Q: The target is the Tox-REase-5 domain-containing protein from the Rhodococcus erythropolis group, with this sequence: DITLLASERGQSQSVATGSFLSRRRQEIASMFDQNGNLTPNAAFQQLVTGVDPAFTYYLPAPFRPTGRISIDNWIRELNILQEVKGNYDMLFRPHVPDFMRDNIVDGMLEQAERQVRAIALAGSDAHLQWVFLQEQAAQIMEDAFDEVIGLENINIIVFGGE

The starting minibinder is: MEIFRVGNNLIVVFRGDEDDIQSNAEALAELLDRARELGLPLEDARLIIVKFDEDGDVANVYIFYNDRPVPHRLTREEALEELERLLRRR

The predicted pose of the binder on its target:
């Protein structure tokens, strides 16, 4: 029937600009607890995006060893690419050593830089949006992004999850 | 995630995409909680975090010293050499 042809055409159409594809098997496995339920972070991602968290939006990224980067969702109607950040209390809870907090912040900065770079290489006008569960984490990363050329235009919002 | 103790060092090994900041943050939280449970003073220990990419190659090594909080980013070859050097203290 038409389903196989549509799937192949959709896959072909997505290669140049990005596409929703299944995550790696190990990554999917980590999204479920031992009872087969989604972890809270995976559930939050699904709540924000409406997308099965086993799938992600891949963009070509020739500067990466894998050739691609992942962003959690693309809202086609608004041309918004969404990255979802769940529980990051390590960024603001008391008595976390500075080197641990800095490691997490640096990781996020590097992820954002890769995402911005991949969007630019795709020639896309998409807006990059980072959606946080936690207002304190969002504020920390907004401050951090404001200090880095090229990251200051990332739209940071707080989703009022639970 | 696997955690080793080699002398004064805690070596944390996990596999995942370096874009999986959530798993990294969770590993650090577990390390912090475990260190407190075991009475290990983090201020005196060097911390080594080794991340592997999907193919099992070392993607990043972060080496932390008490007097040098900035992580060192290494190539795969450099990371393996550093890991071997640290493990030889046994």
């Amino acid at each position: 029937d038409i389903t196989l042809l549509a799937s192949e055409r959709g896959q072909s159409q997505s290669v140049a600009t990005g596409s929703f594809l299944s995550r790696r098997r190990q990554e999917i496995a980590s999204m479920f607890d031992q009872n087969g339920n989604l972890t809270p972070n995976a559930a939050f991602q699904q709540l924000v995006t409406g997308v099965d968290p086993a799938f992600t939006y891949y963009l070509p990224a020739p500067f990466r060893p894998t050739g691609r980067i992942s962003i959690d969702n693309w809202i086609r109607e608004l041309n918004i690419l969404q990255e979802v950040k769940g529980n990051y209390d390590m960024l603001f809870r008391p008595h976390v050593p500075d080197f641990m907090r800095d490691n997490i912040v640096d990781g996020m900065l590097e992820q954002a830089e890769r995402q911005v770079r991949a969007i630019a290489l795709a020639g896309s006008d998409a807006h990059l949006q980072w959606v946080f569960l936690q207002e304190q984490a969002a504020q920390i990363m907004e401050d951090a992004f404001d200090e880095v050329i090229g990251l200051e235009n990332i739209n940071i919002i707080v989703f009022g999850g639970e | 995630m696997e955690i080793f103790r080699v002398g004064n060092n805690l070596i944390v090994v996990f596999r995942g995409d370096e874009d999986d900041i959530q798993s990294n943050a969770e590993a650090l939280a577990e390390l912090l909680d475990r260190a407190r449970e075991l009475g290990l003073p983090l201020e005196d220990a060097r911390l080594i975090i080794v991340k592997f990419d999907e193919d099992g190659d070392v993607a990043n090594v972060y080496i932390f010293y008490n007097d040098r909080p900035v992580p060192h980013r290494l190539t795969r070859e450099e990371a393996l050499e550093e890991l071997e050097r640290l493990l030889r203290r046994r």

A: Every structure and binding outcome here is a prediction, with no experimental measurement behind it.

Q: Does the A25→I variant bind more tightly or more loosely than the starting design?

A: Far more loosely, by prediction. A25, on the binder's first helix, rests against the target's Y88 and I104. With isoleucine there, no reliable complex emerges. A bulkier side chain, branched close to the backbone, probably fits that space poorly.

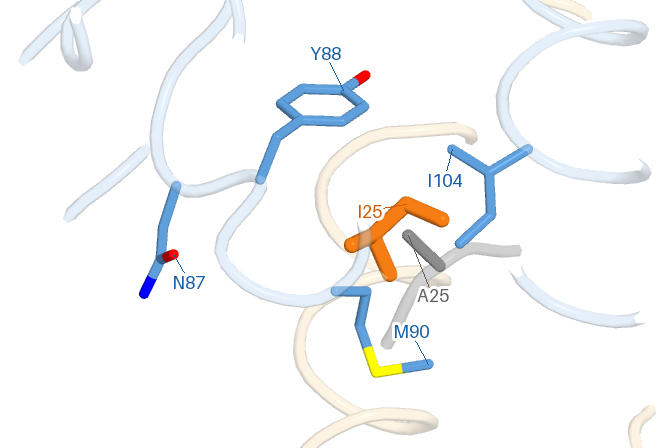
A25→I near target Y88, M90 and I104, with the old side chain gray, the new one orange and target residues blue. In every panel, a dashed line is a polar contact in that particular model; only those that persist from model to model count as bonds in the text.

Q: Do I21→F and F64→W together give better affinity?

A: No, much poorer predicted affinity. I21, on the first helix, contacts target Y88, G107, M108 and Q111, while F64, on a binder strand, lies against target F99 and N103. The variant has no dependable placement on the target. Both mutations add bulk, so crowding is plausible, but either could be responsible.

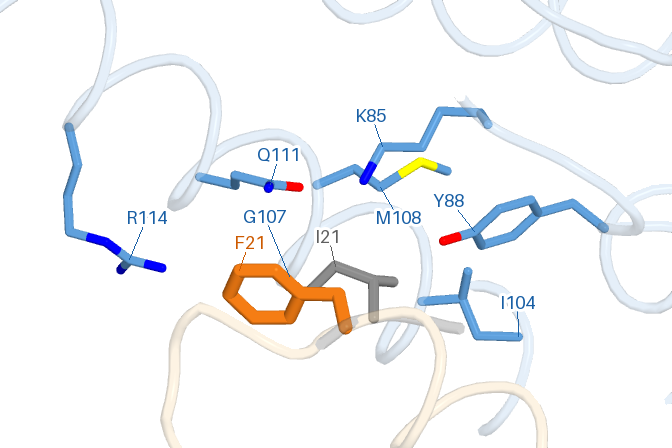
I21→F among target residues including Y88, G107, M108 and Q111.

Q: Is L32→E with F64→L an improvement?

A: No, a large step backward in the predictions. The binder's L32 sits in a nonpolar patch formed by target M90, V96, P97 and M100, and the variant's binding position becomes uncertain. Burying a charge there is likely costly, though losing the binder's F64 ring could also contribute.

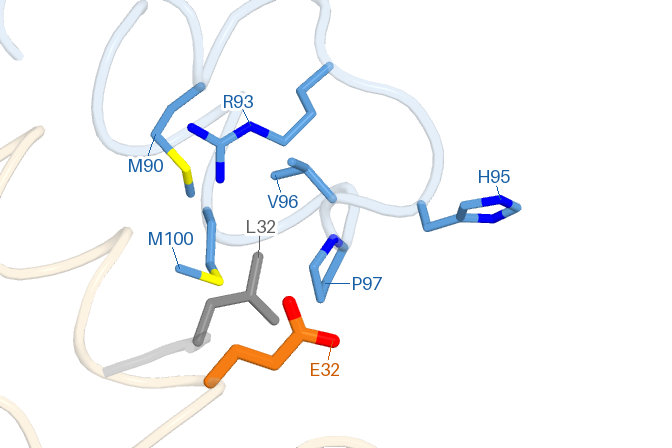
L32→E beside target M90, V96, P97 and M100.

Q: Does I21→V alone tighten or loosen binding?

A: It is predicted to tighten it, and this variant becomes the working design. Valine keeps the contacts with target G107 and M108 but gives up Y88 and Q111. Elsewhere, binder E54 gains a hydrogen bond to the backbone of target R25, while binder E18 loses its salt bridge to target R114. The contacts give no clear reason for the gain. Perhaps a shorter side chain lets the helix settle more comfortably against the target's glycine.

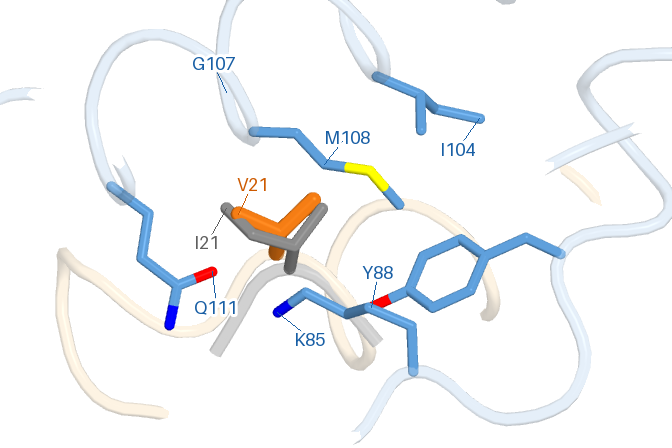
I21→V near target Y88, G107, M108 and Q111.

Q: Does A29→E with L32→P give better affinity than the working design?

A: No, the computed affinity is far poorer. The binder's A29 touches target M90, next to the patch L32 covers, and the variant yields no trustworthy complex. Glutamate brings charge to a nonpolar contact and proline tends to break a helix, but their effects cannot be separated here.

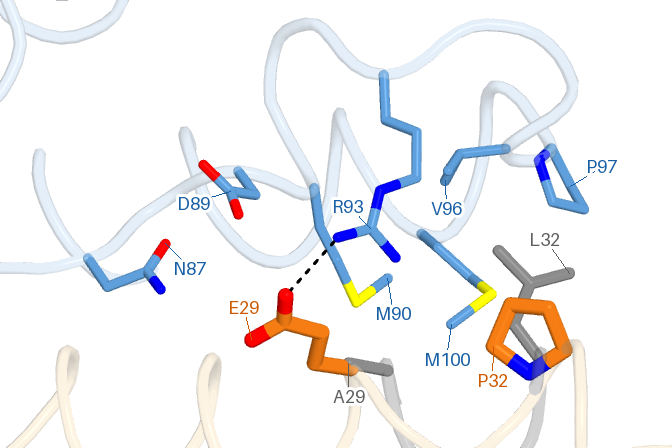
A29→E and L32→P near target M90, R93, V96, P97 and M100.

Q: Is E26→Q an improvement?

A: No, it is predicted to be a big step backward. E26, on the binder's first helix, hydrogen-bonds to target N41, whereas glutamine makes no lasting contact with the target. Binder E54 also loses its bond to the target backbone, although binder R73 gains a salt bridge to target E110. A charged carboxylate may hold N41 better than a neutral amide can.

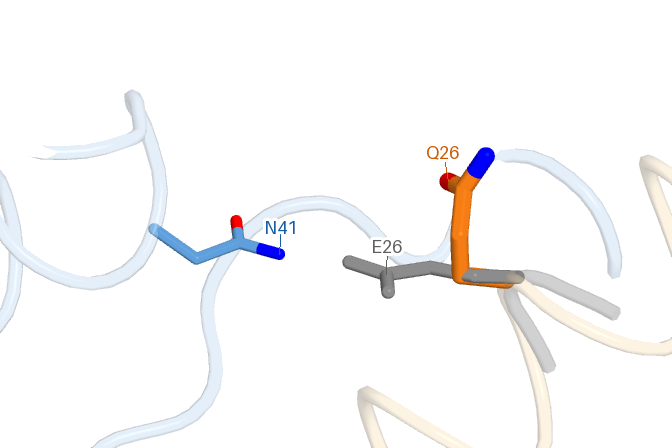
The binder's E26→Q beside target N41.

Q: Does the A29→V variant bind more tightly or more loosely?

A: Much more loosely, according to the prediction. Alanine nestles against target M90, but with valine the binder finds no convincing position. Valine is also nonpolar, so its extra width or its weaker preference for helices is the likelier problem.

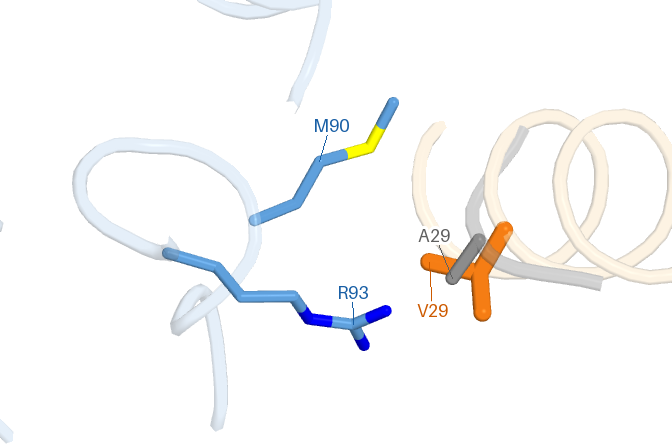
A29→V near target M90 and R93.

Q: Does L32→F give better affinity?

A: Yes, better predicted affinity, and the working design now carries it alongside V21. Phenylalanine keeps leucine's contacts with target M90, V96, P97 and M100 and also reaches R93 and H95. The ring seems to cover this patch more fully. Binder R36 loses its hydrogen bond to the backbone of target H95, but it is also no longer close to the like-charged target R93, which may ease repulsion.

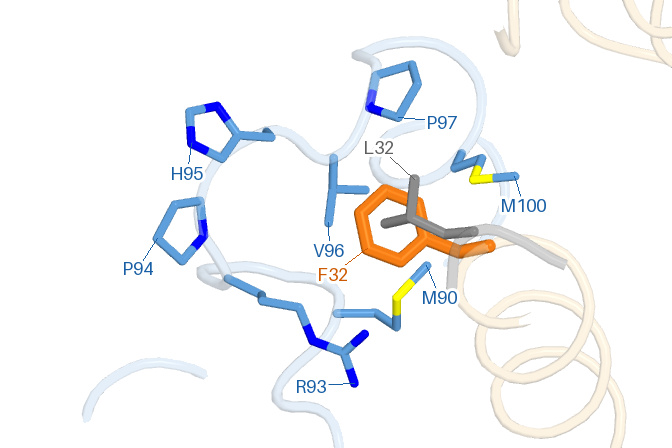
L32→F with target M90, R93, H95, V96, P97 and M100.

Q: Is I48→A with D67→Q an improvement?

A: Yes, a predicted improvement, and both mutations are kept. Binder position 48, on a strand, makes no steady target contact before or after. In a binder loop, D67 has none either, but Q67 rests on target F99. Binder L31 and Y62 also pick up contacts with target M100 and N103, respectively. A longer, neutral side chain may suit the F99 ring, though I48→A could be helping indirectly.

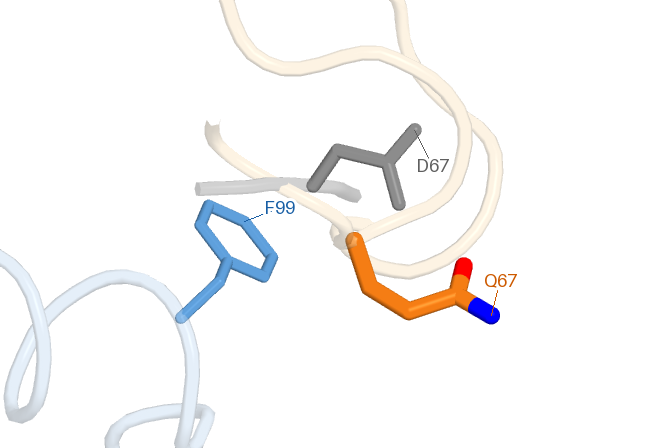
D67→Q beside target F99.

Q: Does D19→T make binding tighter or looser?

A: Far looser, in the model. D19, in the loop before the binder's first helix, forms salt bridges with target R64 and R114. Threonine merely leans on R114, and binder E54 and Y62 lose contacts too. The arginines appear to need a negative partner here.

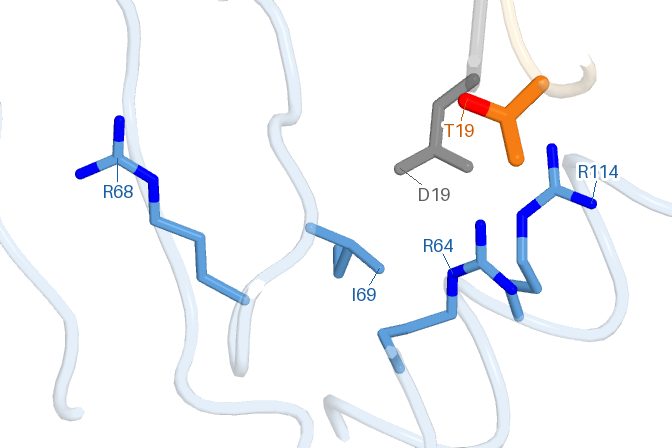
D19→T near target R64, R68, I69 and R114.

Q: Does D19→W give better affinity?

A: No, much poorer affinity is predicted. The salt bridges from binder D19 to target R64 and R114 are no longer possible, and no credible complex forms. As with threonine, the missing charge is a likely cause, and tryptophan's bulk may add to it.

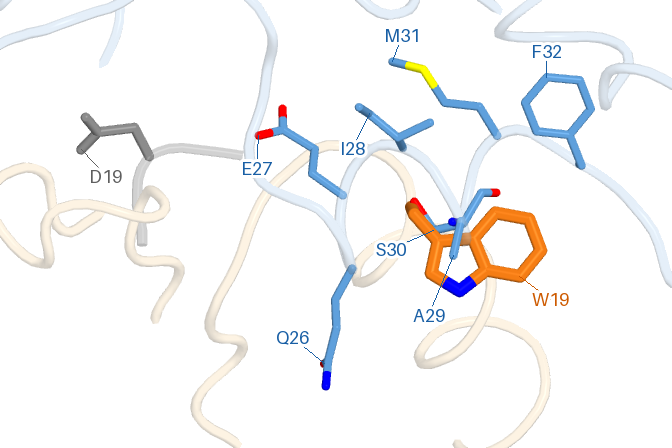
D19→W laid onto the earlier design's pose, with target residues Q26 through F32 drawn.

Q: Is E18→D with E26→F an improvement?

A: No, a large predicted setback. The binder's loop residue E18 forms a salt bridge with target R64, which the shorter aspartate only grazes. Binder F26 lies against target N41 but cannot supply glutamate's hydrogen bond. Binder Y62 and Q67 also lose their contacts. The result agrees with E26→Q, although the blame cannot be assigned to one mutation.

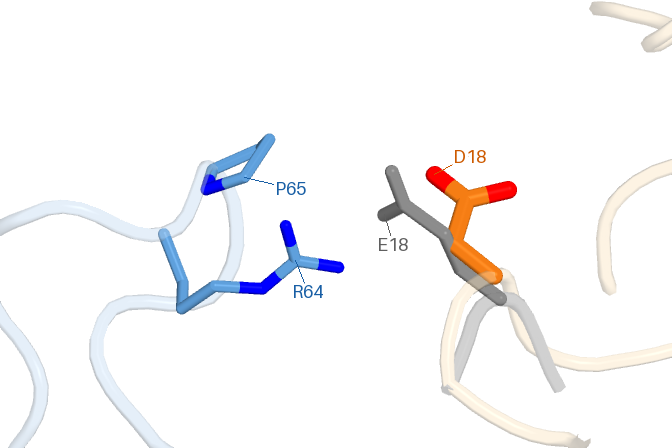
E18→D near target R64 and P65.

Q: Does the A25→E variant bind more tightly or more loosely?

A: More loosely, by prediction. Glutamate keeps alanine's contacts with target Y88 and I104, adds M90, and hydrogen-bonds to the backbone of target D89 and M90. Those additions may not repay the cost of putting a charge in a tight, largely nonpolar space near an aspartate. Taken with the isoleucine result, this suggests the position prefers a small residue.

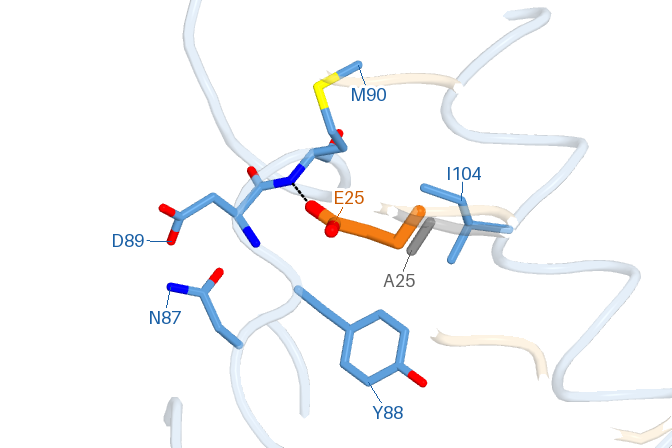
A25→E among target N87, Y88, D89, M90 and I104.

Q: Does E43→K give better affinity?

A: No, about equal predicted affinity, so the working design keeps E43. Neither side chain at this binder loop position makes a persistent target contact, which probably explains why reversing the charge matters so little.

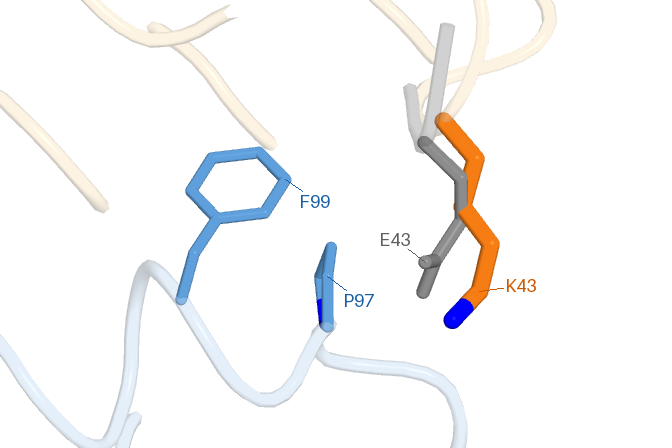
E43→K with target P97 and F99.

Q: Is P69→V an improvement?

A: Yes, it is predicted to be one, and it joins the working design. On a binder strand, P69 only brushes target F99, whereas valine sits against target N103. Valine suits strands better than proline does, which may help. Binder Q22 also gains a hydrogen bond to the backbone of target G86. The gain comes even though binder E18 loses its salt bridge and binder L31 and L47 lose their contacts.

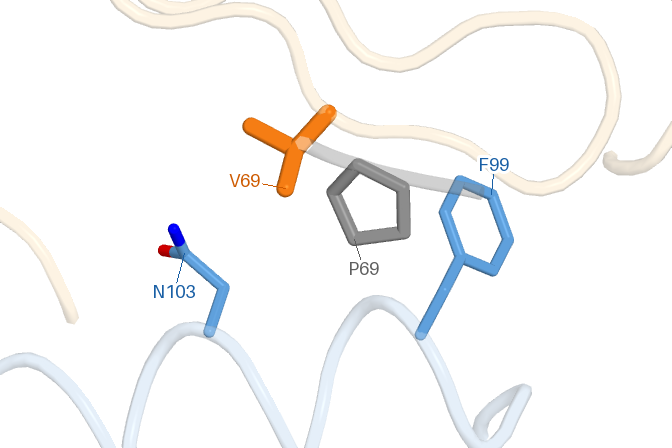
P69→V near target F99 and N103.

Q: Does Y62→V tighten or loosen binding?

A: It loosens it in the prediction, so Y62 stays. Both side chains at this binder strand position make only glancing contact with target N103, which explains little. Farther off, binder D19 loses its backbone hydrogen bond to target Q111, and binder V21 loses contact with target M108. The tyrosine may help support the binder's shape.

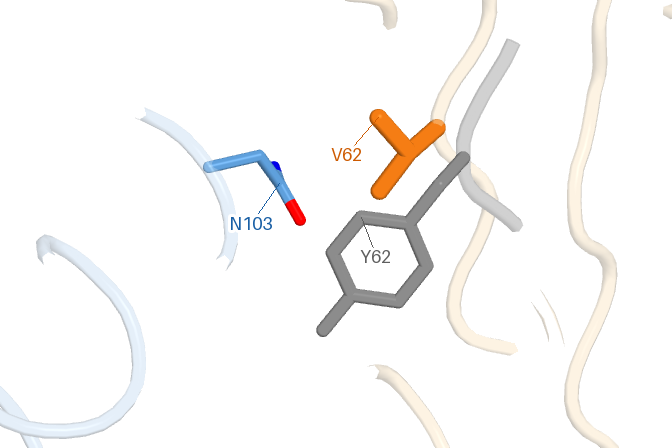
Y62→V beside target N103.

Q: Which design is best overall?

A: The one combining I21→V, L32→F, I48→A, D67→Q and P69→V. It is predicted to bind far better than the starting design, with a confidently modelled interface. Its sequence is: MEIFRVGNNLIVVFRGDEDDVQSNAEALAELFDRARELGLPLEDARLAIVKFDEDGDVANVYIFYNQRVVPHRLTREEALEELERLLRRR

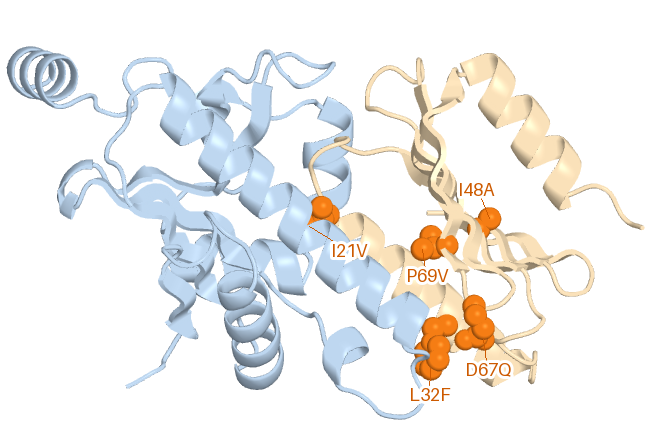
The final complex, with the target pale blue, the binder pale orange and the side chains that differ from the start as orange spheres.

Q: What does this target want from a binder?

A: The predictions favor a helix with a closely fitted nonpolar face. Valine at binder position 21 meets target G107, M108 and Q111. Alanines at 25 and 29 fit against target Y88, I104 and M90, with binder L28 alongside. Position 32 is where more bulk is rewarded, with phenylalanine spanning target M90, R93 and H95 through P97.

Around that face, they favor acidic side chains: binder D19 for target R64 and R114, and binder E26 for target N41. Binder Q22 and D33 also engage target Y88 and R93, respectively, though neither is varied here. On the binder's sheet and adjoining loop, uncharged F64, Q67 and V69 cover target F99 and N103, with Q67 assessed only together with A48. Y62 is worth keeping despite its faint contact.

The predictions argue against enlarging binder positions 25 or 29 and against removing the negative charge at 19 or 26. Charge or proline at 32, a ring at 21 and replacement of F64 also look risky, but that evidence comes only from paired mutations.